# A helical minibinder and its variants against a Prolixibacteraceae methyltransferase

The starting design was an 86-residue minibinder that laid two helices across a mostly helical patch of its target, the demethylmenaquinone methyltransferase / 2-methoxy-6-polyprenyl-1,4-benzoquinol methylase from Prolixibacteraceae. Every structure and binding outcome described here was predicted by computation, and none was measured.

Target sequence: MVESGIFYSTVIDPVLAGMRKRIARQINPGEKVLDVACGTGAQVFEMAKTAREVVGADLSESMYKKALKTLKKKKPGNVSFCLCDATEKLKFNNKEFDVATMSLALHQFPPEMHETILSEMKRVARKIIIIDYAFPLPKNITGTGSKVAEFFAGREHHRNFKRYMRLGGLPALLAANNLRIKNQVFFAQGAFHLVECTA

Starting binder sequence: MSKREREIAKLEIYLKELKEMKAILIKDAEDEKVLYKEERKKLKSKKEIKKLDKEYNLIKALADFLFAAYDKRIEETKEEIKKLKQ

Structure prediction before any mutation:
């Protein structure tokens, strides 16, 4: 128990701190960006430093309220949040966004929701950028650590993570949804990848 | 099927999955040990050997921790099924 907390702070947290900047470096000035499953908005605020406008969408009321609290404090001027369910039709127009992003969220959804999520991201944005666990996970410290982290994320998250990996991860899901990989970068000793794709 | 029976069935499937994953992790740990030993034989530098040993020991410690976590989760799941059948 204590060892898992030390592993999180020593290995997992530094990796997460770098991910937001990796996605943000893919955003050009003048772009309108949607961050899907944005949680408390940390990725949204990072991208807002460069983008013309950033919208964060999350299903969770508690996450949404926390994001709004941070928004009131930071007041970046180009950020908004919506309480939106990406597993259903989003309340945005076709190609309203230049870029849709999602970080560390796809593996948490039941596999039956993957098609709808990707289809809606494809509908509302011209380009998609996703960070998630690589497939296959490497046999090293960060790969093993990722298995530990997902084991303690809860029964449903752990089961969804296993099903995500069994299905072949992001490469298999993108192919099944007719999304073409334009660019891919691996990081954290191969445990994660950043994928840029288009229809 | 009743709500209780559906929950028992979900837990039985989860229990089977946990056991299967533990078996895979055991095999992975054995393979990692073999690879570590072979890599170690190839190295001549004390510095490189010390680095490899540290990395393997961390991986082994994490794997042992994960084995214990699986065992605990398996027992907890068994107890939950037992309670639902009472």
């Amino acid at each position: 128990m204590v060892e898992s907390g030390i592993f999180y702070s020593t290995v997992i947290d530094p990796v997460l701190a770098g991910m937001r900047k990796r996605i943000a470096r893919q955003i050009n000035p003048g772009e309108k960006v949607l961050d899907v499953a944005c949680g408390t908005g940390a990725q949204v605020f990072e991208m807002a430093k460069t983008a013309r406008e950033v919208v964060g969408a999350d299903l969770s009321e508690s996450m949404y309220k926390k994001a709004l609290k941070t928004l009131k404090k930071k007041k970046p001027g180009n950020v908004s949040f919506c309480l939106c369910d990406a597993t259903e039709k989003l309340k945005f127009n076709n190609k309203e966004f230049d870029v849709a992003t999602m970080s560390l969220a796809l593996h948490q959804f039941p596999p039956e929701m993957h098609e709808t999520i990707l289809s809606e991201m494809k509908r509302v944005a011209r380009k998609i950028i996703i960070i998630d666990y690589a497939f296959p996970l490497p046999k090293n410290i960060t790969g093993t650590g990722s298995k530990v982290a997902e084991f303690f994320a809860g029964r449903e998250h752990h089961r969804n993570f296993k099903r995500y990996m069994r299905l072949g991860g992001l490469p298999a899901l993108l192919a099944a949804n007719n999304l073409r990989i334009k660019n891919q970068v691996f990081f954290a000793q191969g445990a994660f990848h950043l994928v840029e794709c288009t229809a | 099927m009743s709500k209780r029976e559906r929950e028992i069935a979900k837990l039985e499937i989860y229990l089977k999955e946990l056991k299967e994953m533990k078996a895979i992790l055991i095999k992975d740990a054995e393979d990692e040990k073999v690879l570590y030993k072979e890599e170690r034989k190839k190295l001549k530098s004390k510095k490189e050997i010390k680095k490899l040993d540290k990395e393997y020991n961390l991986i082994k410690a994490l794997a042992d921790f994960l084995f214990a976590a699986y065992d605990k989760r398996i027992e907890e799941t068994k107890e939950e099924i037992k309670k639902l059948k009472q």

The binder's first helix faced a strongly basic stretch of the target. Its Glu17 formed salt bridges with target Arg159 and Lys162, and its Asp28 with target Lys139 and Lys147, while its Tyr14 and Met21 rested against target Arg155 and Lys162, respectively.

The second helix made mostly nonpolar contacts. Binder Leu58 and Ile59 sat by target Ile141, and binder Leu62, Phe65, Leu66, Ala69 and Tyr70 covered a surface including target Thr144, Val148, Phe151 and Phe152. Farther along, binder Arg73 hydrogen-bonded to the backbone of target Phe151, and binder Glu80 paired with target Arg155.

## Round 1: asparagine in place of Tyr14

After asparagine replaced Tyr14, the binder was predicted to bind more loosely than the starting design, which remained the current lead. The tyrosine had lain against target Arg155, whereas the variant could not be placed reliably on the target. A short, polar side chain probably offered too little nonpolar surface to cover the arginine's long stem.

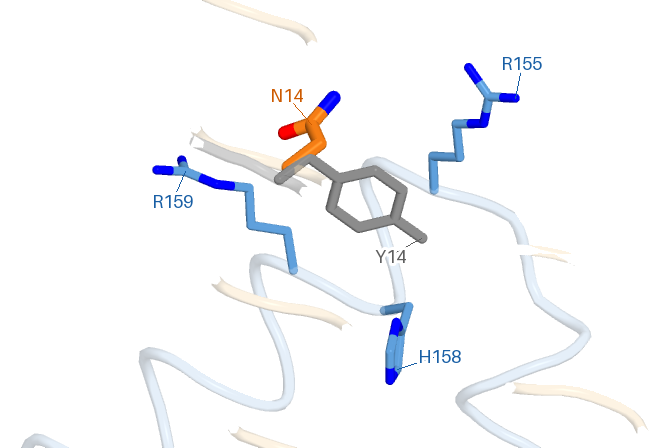
Asparagine (orange) in place of binder Tyr14 (gray), with the variant laid onto the earlier design's pose and target Arg155, His158 and Arg159 in blue. Here and below, any dashes link polar atoms that lie close in one sampled model; only those that persist from model to model count as bonds in the text.

## Round 2: serine in place of Ile59

With serine in place of binder Ile59, the modelled complex was about as stable as before, and the lead did not change. Isoleucine had touched target Asn140 and Ile141; serine kept Ile141 and hydrogen-bonded to target Thr144. Elsewhere, the first helix gained contacts with target Lys139 and His158, while binder Phe65 lost target Val148. The gains and losses may have cancelled.

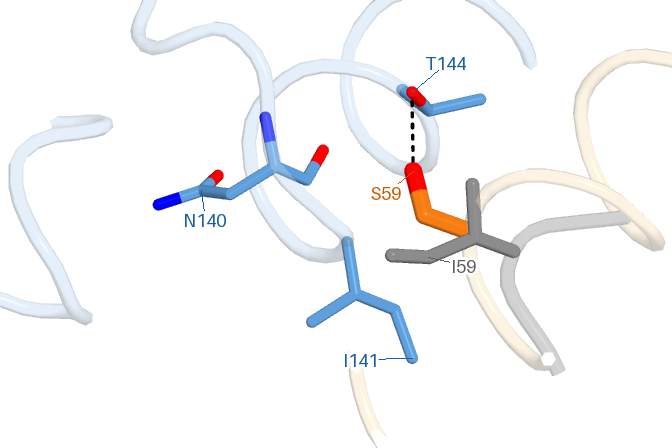
Serine in place of binder Ile59, with target Asn140, Ile141 and Thr144.

## Round 3: glutamate in place of Ile24

Bearing glutamate in place of Ile24, the binder was predicted to bind far more strongly, and this variant became the current lead. The isoleucine, on the first helix, had made no lasting contact with the target. Glutamate formed salt bridges with target Lys162 and Arg166, although the bridge between binder Glu80 and target Arg155 dropped out. Putting a carboxylate within reach of basic side chains one helical turn apart seems to have easily outweighed that loss.

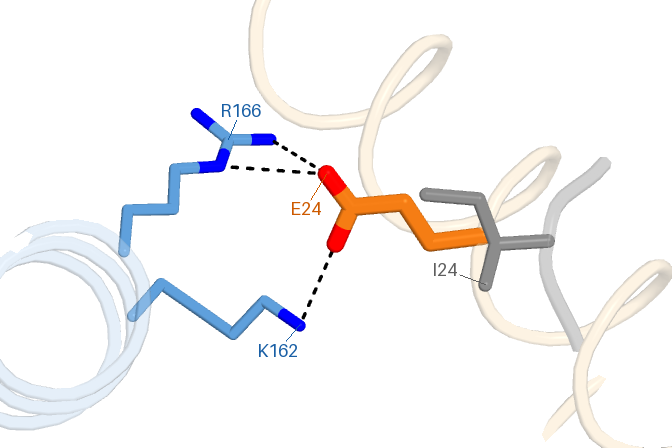
Glutamate in place of binder Ile24, with target Lys162 and Arg166.

## Round 4: valine in place of Arg73

When valine took the place of binder Arg73, predicted binding was severely compromised, and the mutation was dropped. Arginine had both leaned on target Phe151 and hydrogen-bonded to its backbone. No dependable arrangement emerged for the variant, but valine is much shorter and its side chain cannot donate a hydrogen bond, so it presumably gave up that anchor.

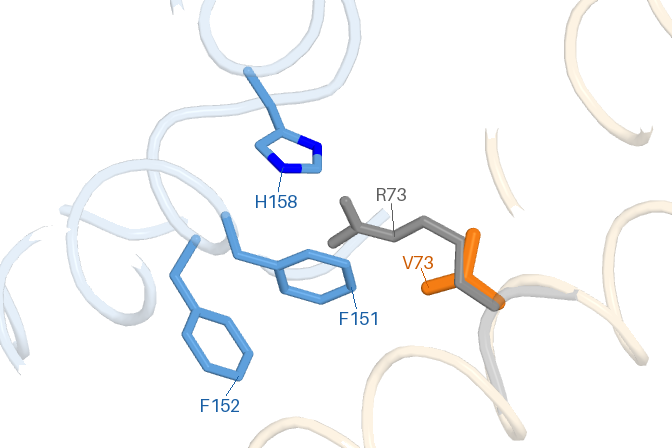
Valine in place of binder Arg73, with target Phe151, Phe152 and His158.

## Round 5: isoleucine in place of Ala69

After isoleucine replaced Ala69, the binder was expected to bind much more loosely than the current lead, which was kept. The alanine methyl had nestled against target Phe151 and Phe152, and with isoleucine the binder's position became uncertain. Isoleucine branches right next to the backbone and has few orientations available in a helix, so it may have been unable to avoid those rings.

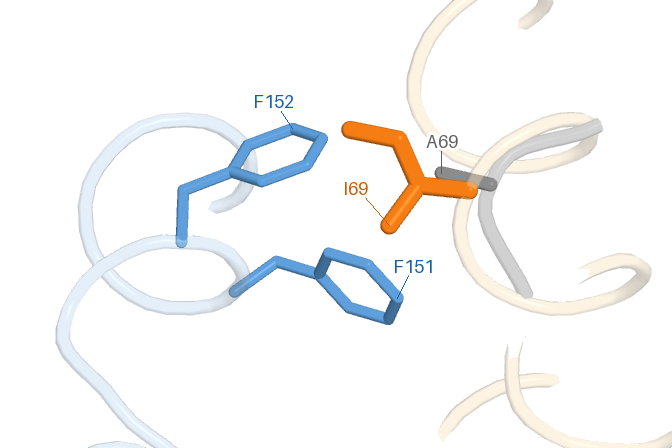
Isoleucine in place of binder Ala69, laid onto the earlier design's pose, with target Phe151 and Phe152.

## Round 6: glutamine in place of Ile59

With glutamine in place of binder Ile59, the computed stability of the complex stayed about the same, and the lead kept its isoleucine. Glutamine met the same target residues, Asn140 and Ile141, and binder Asp31 gained a salt bridge with target Lys139. Together with the serine result, this suggested that position 59 did not need to be hydrophobic.

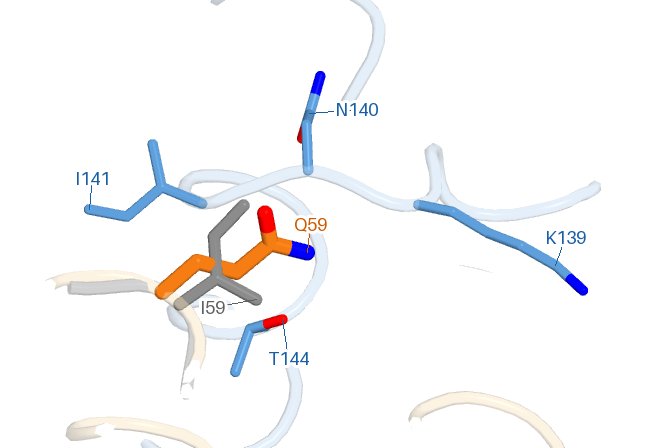
Glutamine in place of binder Ile59, with target Lys139, Asn140, Ile141 and Thr144.

## Round 7: glutamine in place of Met21

Carrying glutamine in place of Met21, the binder had essentially unchanged predicted affinity, so the current lead stood. Glutamine lay along target Lys162 as methionine had, perhaps because the two are similar in length and flexibility. Binder Tyr14 lost contact with target Arg159, and binder Tyr70 lost a hydrogen bond to target His158, at no evident cost.

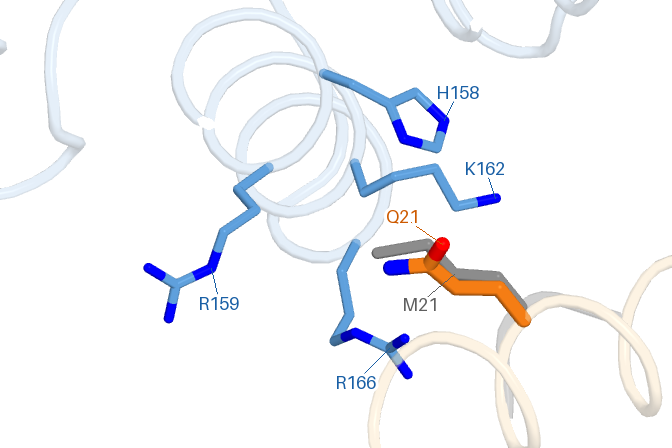
Glutamine in place of binder Met21, with target His158, Arg159, Lys162 and Arg166.

## Round 8: phenylalanine in place of Met21

When phenylalanine took the place of binder Met21, predicted binding improved, and the mutation joined Glu24 in the current lead. Where methionine had reached only target Lys162, the ring also met target His158 and Arg166. A broad aromatic face suits histidine rings and the long, cationic side chains of lysine and arginine, and that wider coverage probably explained the gain.

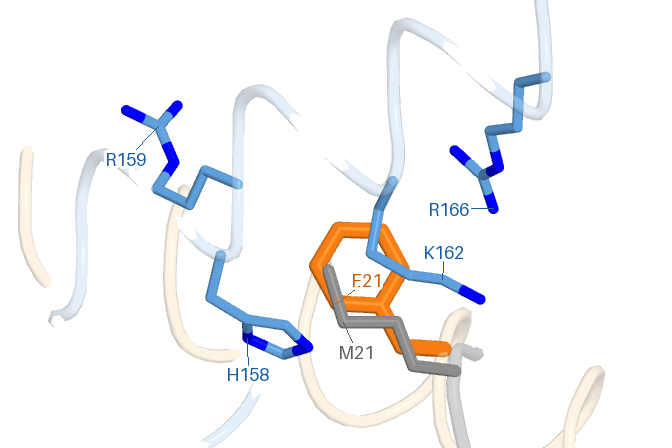
Phenylalanine in place of binder Met21, with target His158, Arg159, Lys162 and Arg166.

## Round 9: aspartate in place of Leu25

After aspartate replaced Leu25, the binder was predicted to bind more tightly, giving a new lead with Phe21, Glu24 and Asp25. Leucine had only grazed target Lys147, whereas aspartate formed a salt bridge with target Lys162. Binder Phe21 also picked up target Arg159, and binder Leu62 gained target Ile141 and Val148, while binder Leu66 lost target Lys147. As at position 24, the benefit likely came from giving an underused hydrophobic position a charge complementary to the target.

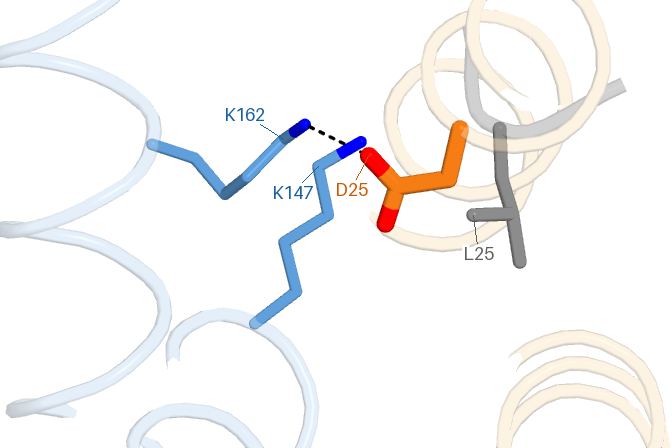
Aspartate in place of binder Leu25, with target Lys147 and Lys162.

## Round 10: arginine in place of Ile13

With arginine in place of binder Ile13, the modelled complex was about as stable as before, and the mutation was not retained. Isoleucine had just brushed target Arg159, and arginine found no consistent partner. This first-helix position apparently lay far enough outside the interface to tolerate a positive charge.

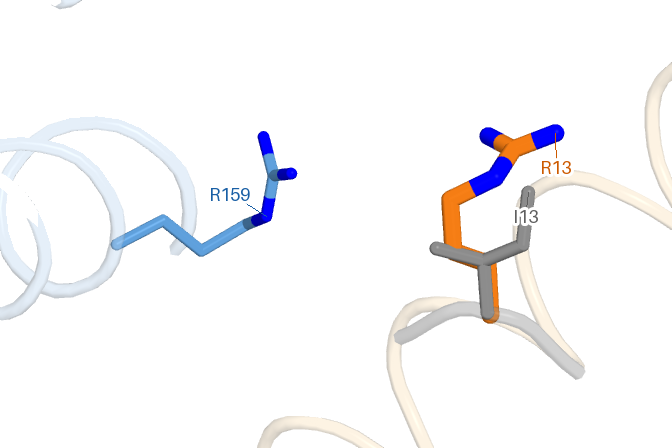
Arginine in place of binder Ile13, with target Arg159.

## Round 11: histidine in place of Ala69

Bearing histidine in place of Ala69, the binder was predicted to bind about as strongly as the current lead, which kept alanine. Histidine preserved the contacts with target Phe151 and Phe152. Size alone therefore could not explain the isoleucine result; a flat ring that begins one carbon farther from the backbone may have been able to turn and fit.

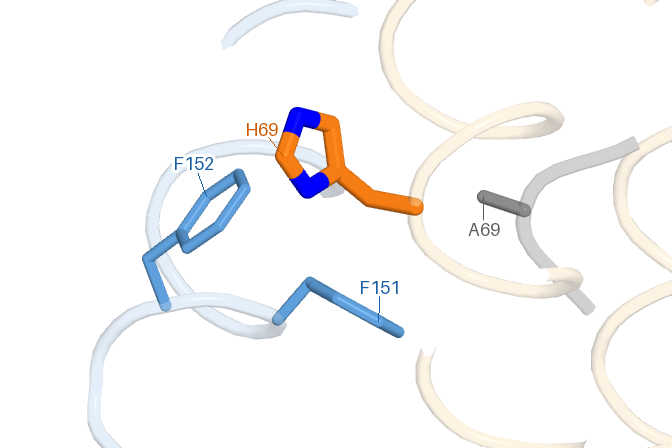
Histidine in place of binder Ala69, with target Phe151 and Phe152.

## Round 12: phenylalanine in place of Tyr14

When phenylalanine took the place of binder Tyr14, computed binding was practically untouched, and the lead stayed as it was. Tyrosine in the lead touched target Arg155 and Arg159. Phenylalanine held only Arg155, while binder Glu17 settled against Arg159 and binder Leu62 lost target Val148. The tyrosine hydroxyl appeared dispensable.

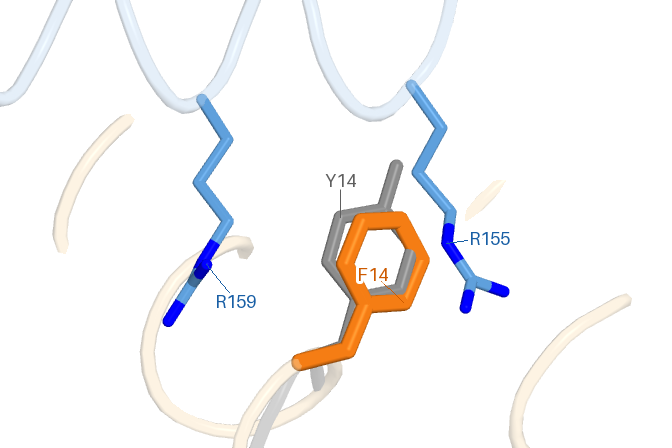
Phenylalanine in place of binder Tyr14, with target Arg155 and Arg159.

## Round 13: methionine in place of Leu66

After methionine replaced Leu66, the binder was expected to bind much as before, and leucine stayed in the lead. Methionine kept target Val148 and Phe151 and extended to target Lys147. Binder Ile59 gained target Thr144 and binder Arg73 gained target Arg155, but binder Leu62 and Phe65 came away from Val148, and Leu62 from target Ile141 too. The longer side chain seemed to redistribute the packing without improving it.

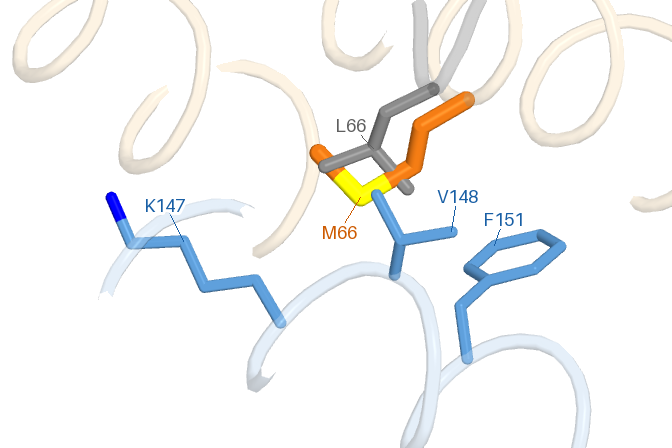
Methionine in place of binder Leu66, with target Lys147, Val148 and Phe151.

## Round 14: leucine in place of Tyr14

With leucine in place of binder Tyr14, the predicted stability of the complex was about the same, and the current lead stood. Leucine kept target Arg159 but not Arg155. Binder Glu17 again settled against Arg159, and binder Glu32 lost its hydrogen bond to target Thr144. Alongside asparagine and phenylalanine, this suggested that position 14 needed nonpolar bulk, though not necessarily a ring.

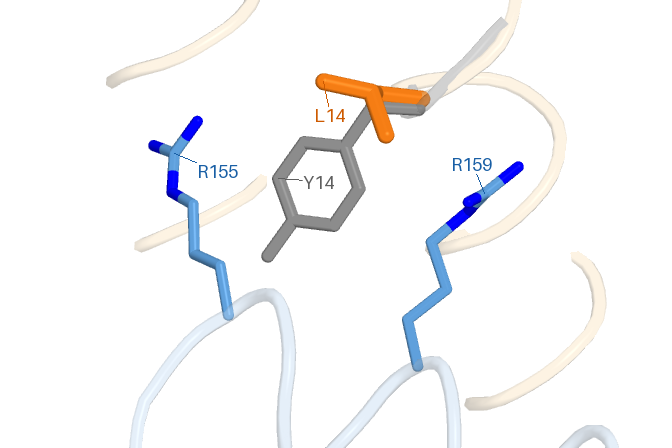
Leucine in place of binder Tyr14, with target Arg155 and Arg159.

## Round 15: aspartate in place of Glu32

Carrying aspartate in place of Glu32, the binder showed little change in predicted affinity, and the mutation was not adopted. Glutamate had rested against target Lys139 and hydrogen-bonded to target Thr144. The shorter aspartate hardly reached either, and binder Asp28 lost its salt bridge with Lys139. These interactions probably contributed little overall.

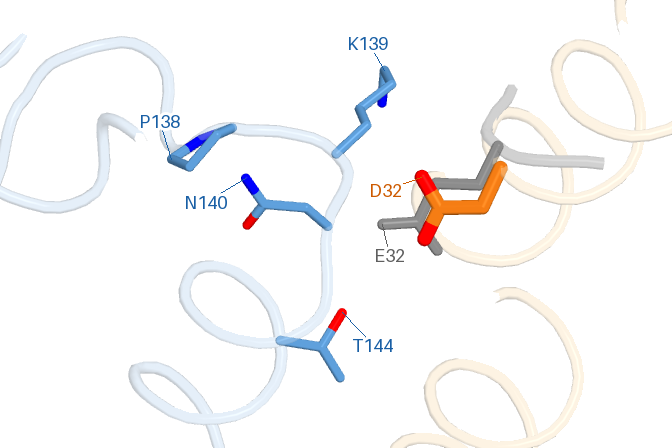
Aspartate in place of binder Glu32, with target Pro138, Lys139, Asn140 and Thr144.

## The final design and what the target favored

The best design was the lead from round 9, with phenylalanine in place of Met21, glutamate in place of Ile24 and aspartate in place of Leu25. It was predicted to bind far better than the start. Its interface was modelled with confidence and included salt bridges from binder Glu20 to target Arg166 and, once again, from binder Glu80 to target Arg155.

Final binder sequence: MSKREREIAKLEIYLKELKEFKAEDIKDAEDEKVLYKEERKKLKSKKEIKKLDKEYNLIKALADFLFAAYDKRIEETKEEIKKLKQ

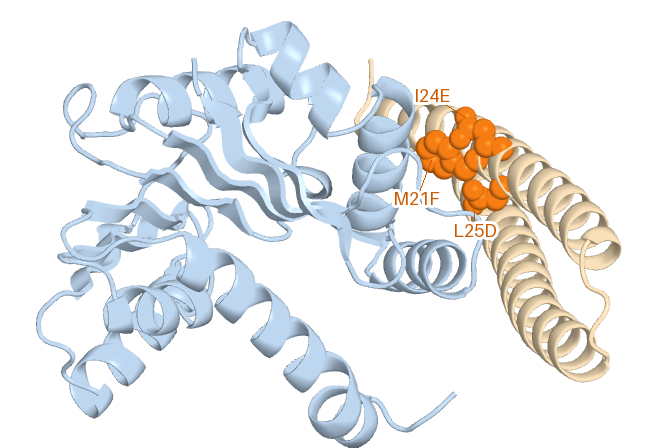
The whole final complex, with the target in pale blue, the binder in pale orange and the side chains that differ from the start as orange spheres.

On the binder's first helix, the predictions favored acidic side chains facing the target's basic stretch, above all Glu24 and also Asp25, in the neighborhood of target Lys162 and Arg166. Binder Glu17, Glu20 and Asp28 extended that charge pairing. Among these acids, the models preferred an aromatic ring at position 21 and a sizeable, largely nonpolar residue at position 14.

On the second helix, the favored design covered target Val148, Phe151 and Phe152 with its hydrophobic Leu62, Phe65, Leu66, Ala69 and Tyr70, and held the backbone of target Phe151 with its Arg73. Binder positions 13, 32 and 59 tolerated the mutations tried, as position 66 did methionine. The predictions argued against a small polar residue at position 14, a side chain branched next to the backbone at position 69, and a short nonpolar replacement for Arg73.